Mutations in a nanobody against a gammaproteobacterial transcriptional regulator

The starting design is a 126-residue nanobody (VHH) that the modelling cannot place with confidence on its target, a transcriptional regulator from Gammaproteobacteria. All structures, and all judgments of whether a mutation strengthens, weakens or preserves binding, are computed rather than measured.

Target sequence, possibly one domain of the protein: MELNPAFAEALRELRIRKGKTQDQFASVMSREYVSMLEHGKKSPTLEKVDGLASVLGVHAVSLMVSCYMKKEGIESLSEMFALVERDLTSAR

Starting design: QVQLQESGGGLVQAGGSLRLSCAASERSVLGGLTGWFRQGPGKEREFAAAITWRRGRTYYADSVKGRFTISRDNDKNTVYLQMNSLKPDDTAVYYCAAAFIFFDSEVHRQSIYYYWGQGTQVTVSS

Predicted starting complex, target first:
């Protein structure tokens, strides 16, 4: 899956799970921009990811973990965390 | 607006078969995992089966292994539970549920499933 569609899916899933409407992001960006993100039409900056995560009440990394799990076809958190642990703790 | 809808329940003779369906209103509802749980008369709700959406990996409770088959159709956003060799003990309300992100070891736990259908009754007569 491409990165923009993967982010769109991750954002929509978390927004719906948290009971948020697209309007409820107005403090950080327009409803139209949120809609474009959820349709895979935009790639957000790191600042926008932080803003979205803040409104969702999650860590920005949690949003990005969901995104990259979808992008890479990683199916479980066990797989994802093994990859992250290897990359961040391996001397090699 | 986000909904899971079960169908296919009914009355069946012991030894018979039923196929349950669980349809989502849109793909984003399903997350990574869809499961079936059941609650028999006077019993706790228990895990029956689950399937992952990306790889189609399946999980079964011991009580249904070999008799039930879970499958999915990505194009229709639908999960199926084929129930063969039904027994009176299989009588229950069957619920489908969706989890977004999961550990493989936790697929049987109700607490990881965020969206639930309303249930469909399966009655197996002797």
């Amino acid at each position: 899956m491409e990165l923009n569609p993967a982010f769109a899916e991750a954002l929509r899933e978390l927004r719906i799970r948290k009971g948020k409407t697209q309007d409820q992001f107005a403090s950080v960006m327009s409803r139209e921009y949120v809609s474009m993100l959820e349709h895979g039409k935009k790639s957000p900056t790191l600042e926008k990811v932080d803003g979205l995560a803040s409104v969702l009440g999650v860590h920005a990394v949690s949003l990005m973990v969901s995104c990259y799990m979808k992008k890479e076809g990683i199916e479980s958190l066990s797989e994802m965390f093994a990859l992250v642990e290897r990359d961040l703790t391996s001397a090699r | 607006q986000v909904q899971l809808q079960e169908s296919g329940g009914g009355l069946v003779q012991a030894g018979g078969s039923l196929r349950l369906s669980c349809a989502a209103s849109e793909r984003s509802v399903l997350g990574g995992l869809t499961g079936w749980f059941r609650q028999g008369p006077g019993k706790e709700r228990e895990f029956a089966a689950a399937i992952t959406w990306r790889r189609g990996r399946t999980y079964y409770a011991d009580s249904v292994k070999g008799r039930f088959t879970i499958s999915r159709d990505n194009d229709k956003n639908t999960v199926y539970l084929q129930m063969n060799s039904l027994k009176p003990d299989d009588t229950a309300v069957y619920y489908c549920a969706a989890a977004f992100i999961f550990f493989d070891s936790e697929v049987h736990r109700q607490s990881i499933y965020y969206y639930w259908g309303q249930g469909t009754q399966v009655t197996v007569s002797s």

Residues are numbered sequentially along each chain, not by an antibody scheme. Each variant is made from the best design so far and compared with it, and its mutations are carried forward only if it does better.

The first variant combines T52->Q in CDR2 with F103->P in CDR3, and the starting design is predicted to be the better binder of the two. Proline removes an aromatic ring and restricts the backbone, while glutamine lengthens a small polar side chain. Neither design has a reliable pose, so the decline cannot be traced to a contact or to either mutation.

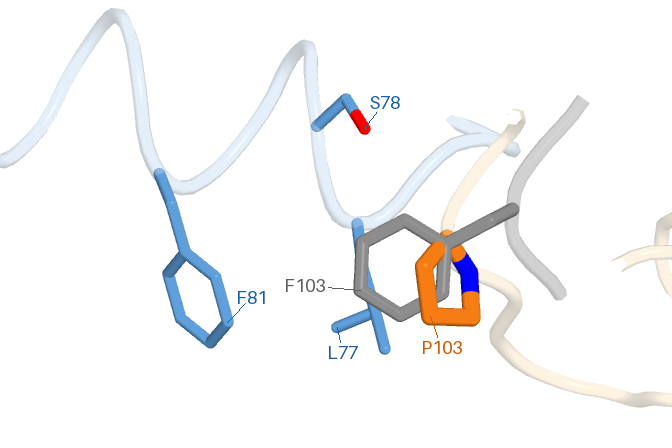
F103->P near target L77, S78 and F81, with the old side chain in gray, the new one in orange and target residues in blue. Each close-up shows one of several predicted models, with close polar atoms joined by dashes; the text goes by what most predictions agree on, which may be fewer bonds.

In silico, S28->T in CDR1 should not alter affinity for the target. Threonine keeps the hydroxyl and adds only a methyl group, and the nanobody's placement remains uncertain.

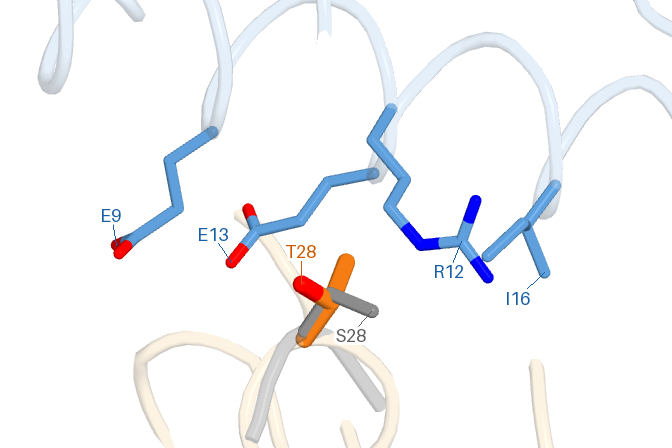
S28->T near target E9, R12, E13 and I16.

The model suggests that L30->V in CDR1 with I101->F in CDR3 leaves affinity far higher than before. The nanobody now takes a defined position, with F101 lying against target S66, M69 and L77, all in helices. A broad nonpolar ring suits the methionine and leucine there. V30 has no lasting contact with the target, which makes F101 the likelier cause, although the two are not tested separately. Both mutations are carried forward.

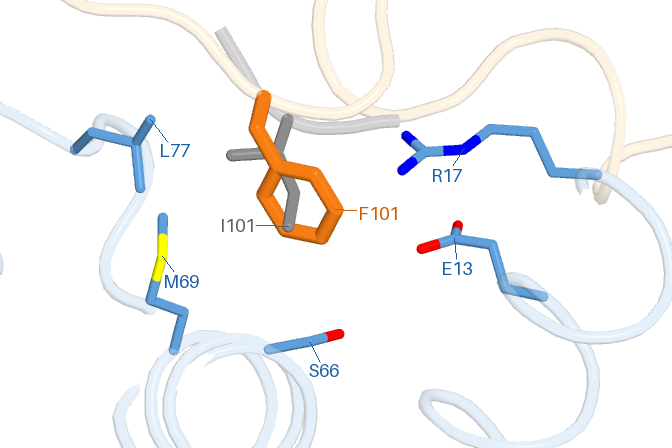
I101->F with target E13, R17, S66, M69 and L77.

Of the best design so far and the variant with R57->N in CDR2 and Y115->F in CDR3, the former is expected to bind better. Binder R57 forms a salt bridge with E75 in a target loop, which the shorter, neutral asparagine cannot replace. Binder Y115 grazes target I16 and R17, and without the hydroxyl this light contact disappears. Either loss may contribute.

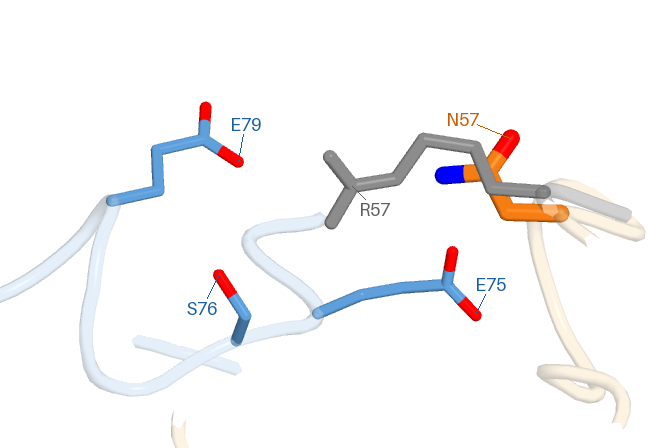
R57->N with target E75, S76 and E79.

In silico, F101->L with Y114->D, both in CDR3, should lower affinity. L101 still meets target M69 and L77 but no longer reaches S66. D114 keeps the tyrosine's contact with target R17 and adds a salt bridge to it, while the bridge from binder R57 to target E75 is lost. Poorer coverage of the helical patch by leucine is a plausible cause, but it is not isolated.

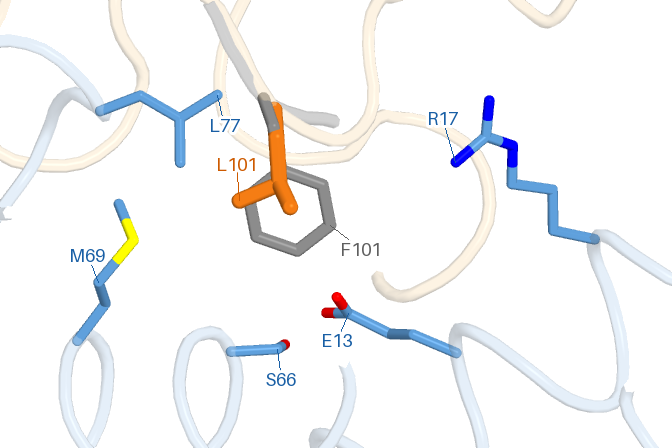
F101->L with target E13, R17, S66, M69 and L77.

The model suggests that F102->M in CDR3 leaves affinity far lower than before. F102 rests against target E75 and S76, and its backbone forms a hydrogen bond with the backbone of target L77. With methionine, the whole pose becomes uncertain. Since methionine is also hydrophobic and has the same backbone, the ring's flat, rigid shape probably holds this part of CDR3 in place.

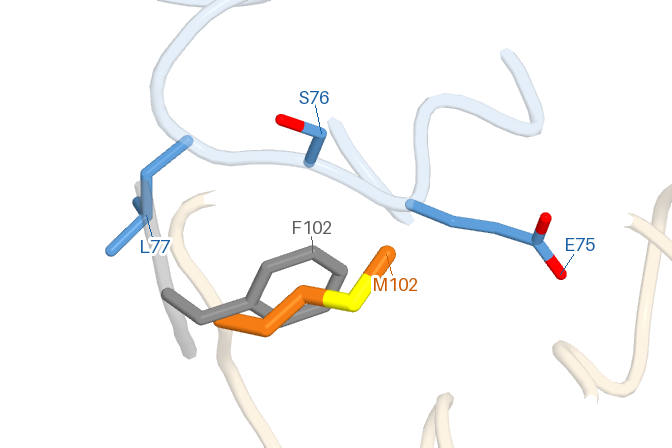
F102->M with target E75, S76 and L77.

Between the best design so far and the F100->W variant, neither is predicted to bind better. At this CDR3 position both rings lie against target E13 and R17, so the larger one finds no new partner. The salt bridge from binder R57 to target E75 disappears with no net cost, suggesting that it is not essential by itself.

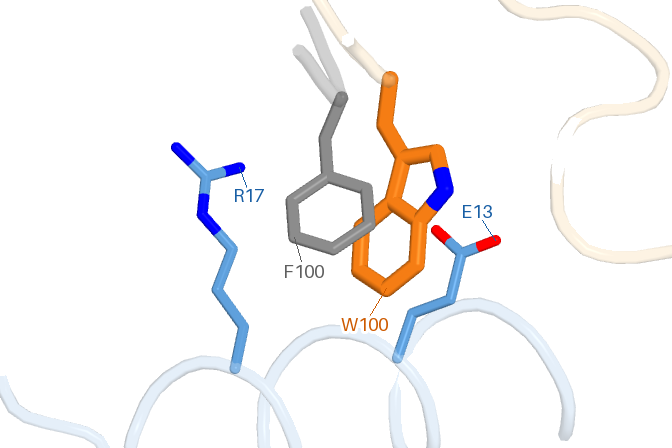
F100->W with target E13 and R17.

In silico, W53->G in CDR2 with Y114->D should not change affinity. W53 has no persistent contact with the target, and glycine only brushes target E75. D114 exchanges the tyrosine's packing on target R17 for a salt bridge. The two mutations may each be neutral or may cancel. That aspartate is tolerated here adds to the suspicion that F101->L causes the earlier decline.

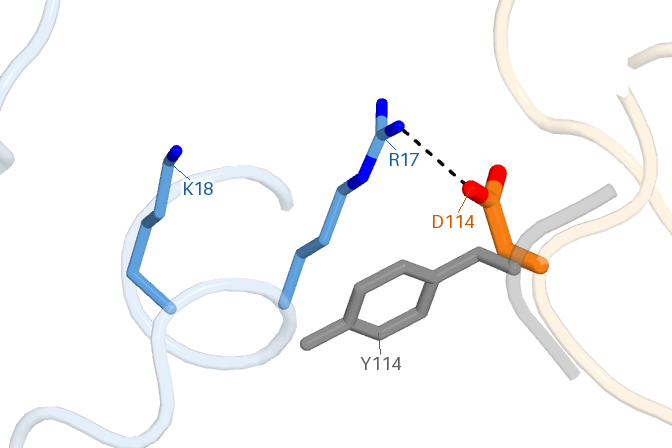
Y114->D with target R17 and K18.

The model suggests that G56->H in CDR2 leaves affinity lower than before. Glycine makes only a marginal contact with target E75, and histidine makes no stable one. So small a difference hardly explains the result. The loop may need a backbone shape that glycine adopts more easily.

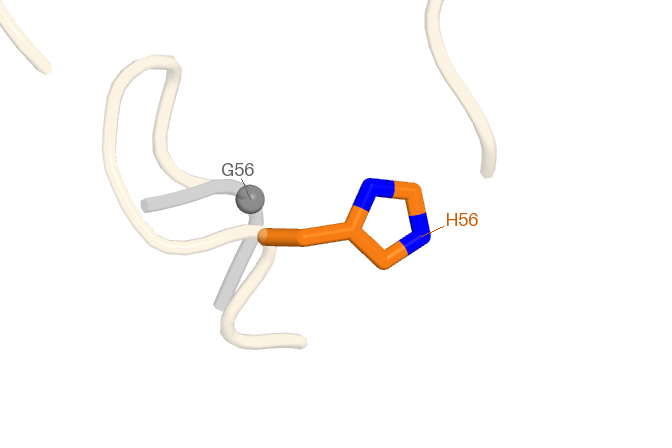
G56->H, with no target residue close enough to be drawn.

The F100->R variant and the best design so far are expected to bind about equally well. Arginine stays against target E13 and forms a salt bridge with it, but gives up the contact with target R17 and brings its positive charge close to target K70. The bridge from binder R57 to target E75 is again lost. The new attraction appears to be offset by these costs.

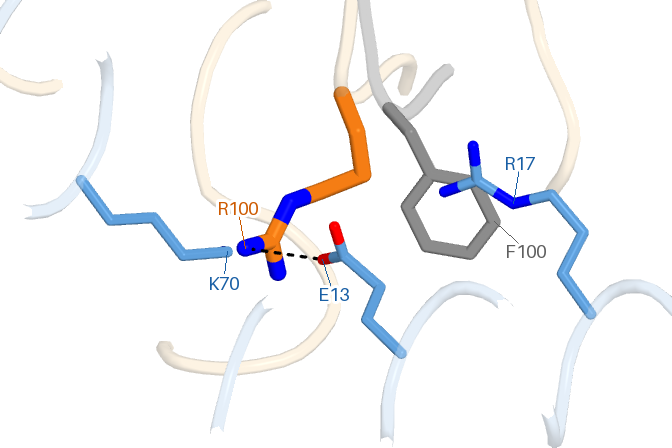
F100->R with target E13, R17 and K70.

In silico, Y114->E should raise affinity. Glutamate replaces the tyrosine's packing on target R17 with a salt bridge, and binder R55 gains a hydrogen bond to the backbone of target G73. Aspartate also pairs with R17 but appears only alongside other mutations, so any advantage from glutamate's longer reach remains a conjecture. The mutation is carried forward.

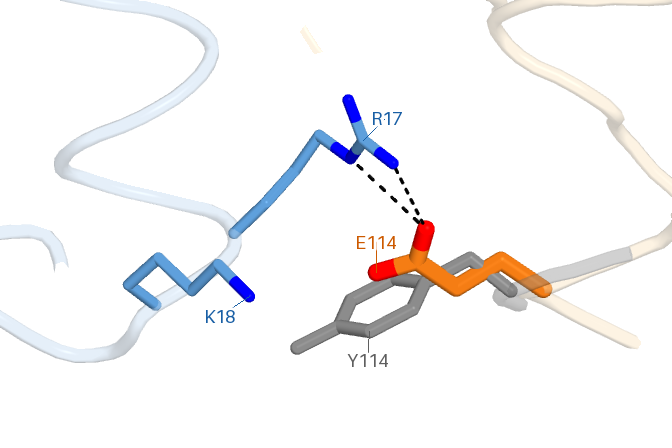
Y114->E with target R17 and K18.

The model suggests that Q110->E in CDR3 leaves affinity where it was. Neither side chain engages the target consistently, so the added negative charge has no evident partner.

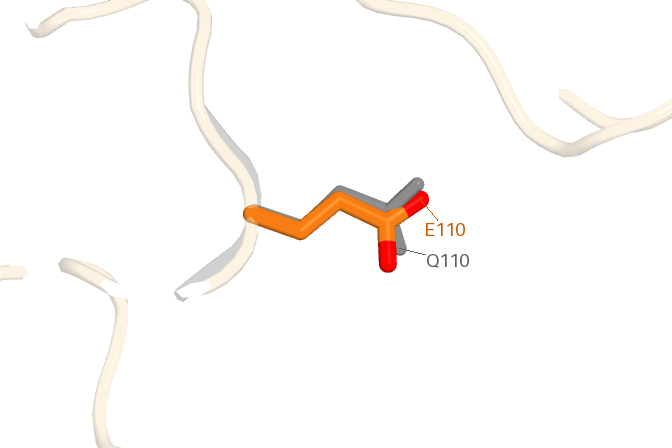
Q110->E, with no target residue close enough to be drawn.

Of the best design so far and the variant with R55->T in CDR2 and F100->L, the predicted better binder is the former. Threonine keeps the packing and backbone hydrogen bond with target E75 and adds a further hydrogen bond to it, but loses arginine's salt bridge with target E79 and its bond to the G73 backbone. L100 contacts target R17 but not E13, and binder F101 slips off target M69. Binder R54 takes over the bond to G73, and binder E114 now also packs against R17, but these gains apparently do not compensate. The two mutations' shares in the decline are unknown.

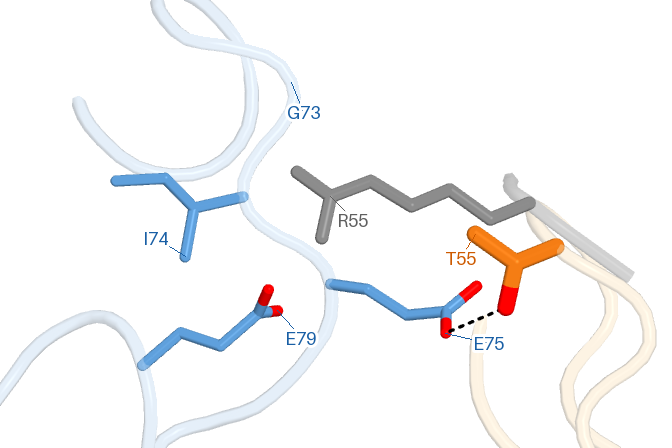
R55->T with target G73, I74, E75 and E79.

In silico, V29->F in CDR1 with R109->L in CDR3 should raise affinity. Neither position makes a lasting contact with the target before or after, and binder R55 even loses its hydrogen bond to target G73. The contacts do not explain the gain, which might come from how the loops are supported. Both mutations are carried forward.

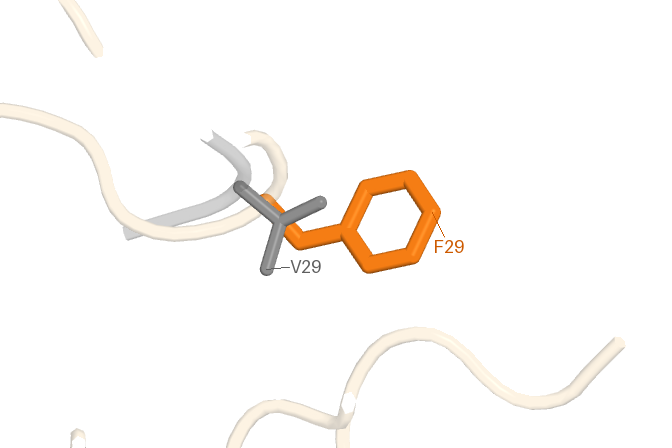
V29->F, with no target residue close enough to be drawn.

The model suggests that D104->S in CDR3 leaves affinity lower than before. Aspartate forms a hydrogen bond with target S76, sits against target S78 and has a backbone hydrogen bond to S78. Serine retains only the backbone bond, and the bridge from binder R57 to target E75 is also lost. A carboxylate is a good acceptor for a serine hydroxyl, and the shorter side chain probably cannot fill that role.

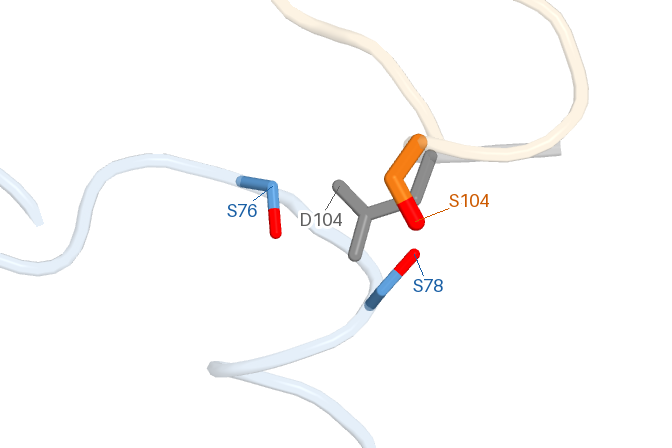
D104->S with target S76 and S78.

Of the best design so far and the variant with R57->G and D104->E, the former is predicted to bind far better. Glycine abolishes the salt bridge with target E75. E104 forms hydrogen bonds with target S76 and S78 but loses the close packing and backbone bond at S78, as though its extra length displaces the loop. Glycine may also loosen CDR2, so neither mutation can be blamed alone.

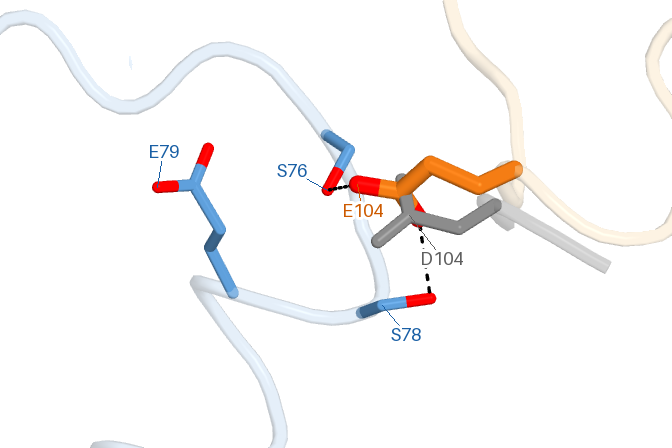
D104->E with target S76, S78 and E79.

The best design overall carries V29->F, L30->V, I101->F, R109->L and Y114->E. It is predicted to bind far better than the starting design, and its interface is modelled with confidence.

Final design: QVQLQESGGGLVQAGGSLRLSCAASERSFVGGLTGWFRQGPGKEREFAAAITWRRGRTYYADSVKGRFTISRDNDKNTVYLQMNSLKPDDTAVYYCAAAFFFFDSEVHLQSIYEYWGQGTQVTVSS

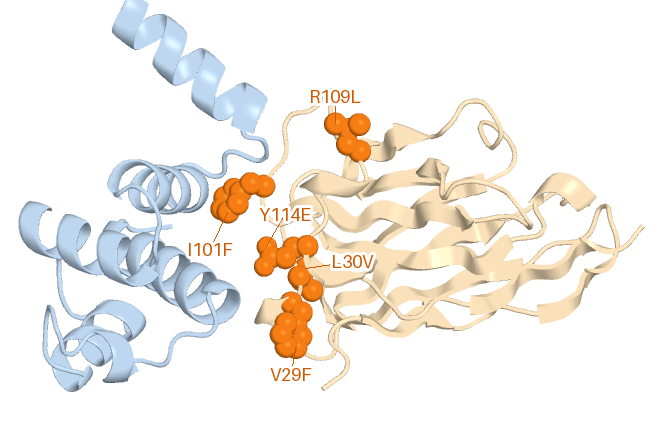
The final complex, with the target in pale blue, the binder in pale orange and side chains that differ from the start as orange spheres.

Against this target, the predictions favor an aromatic stretch of CDR3 flanked by polar contacts. Binder F101 covers target S66, M69 and L77, F102 lies on E75 and S76 and pairs its backbone with L77, and F103 packs against L77 and F81. The evidence for a ring is clearest at 102, as the other two positions change only in double mutants. Binder position 100, over target E13 and R17, is more permissive and accepts phenylalanine, tryptophan or arginine. Acidic residues are favored in two places: aspartate at binder 104, beside target S76 and S78, and glutamate at binder 114, opposite target R17.

In CDR2, the predictions favor polar and basic side chains around the acidic target loop. Binder T52, R54, R55 and R57 all engage target E75, R54 also rests on G73, and R55 pairs with E79. The changes to avoid are replacing F102 with a flexible side chain, putting a bulky residue at G56 and shortening D104. With less certainty, the predictions also argue against lengthening D104, shrinking F101 and removing the arginines at 55 and 57.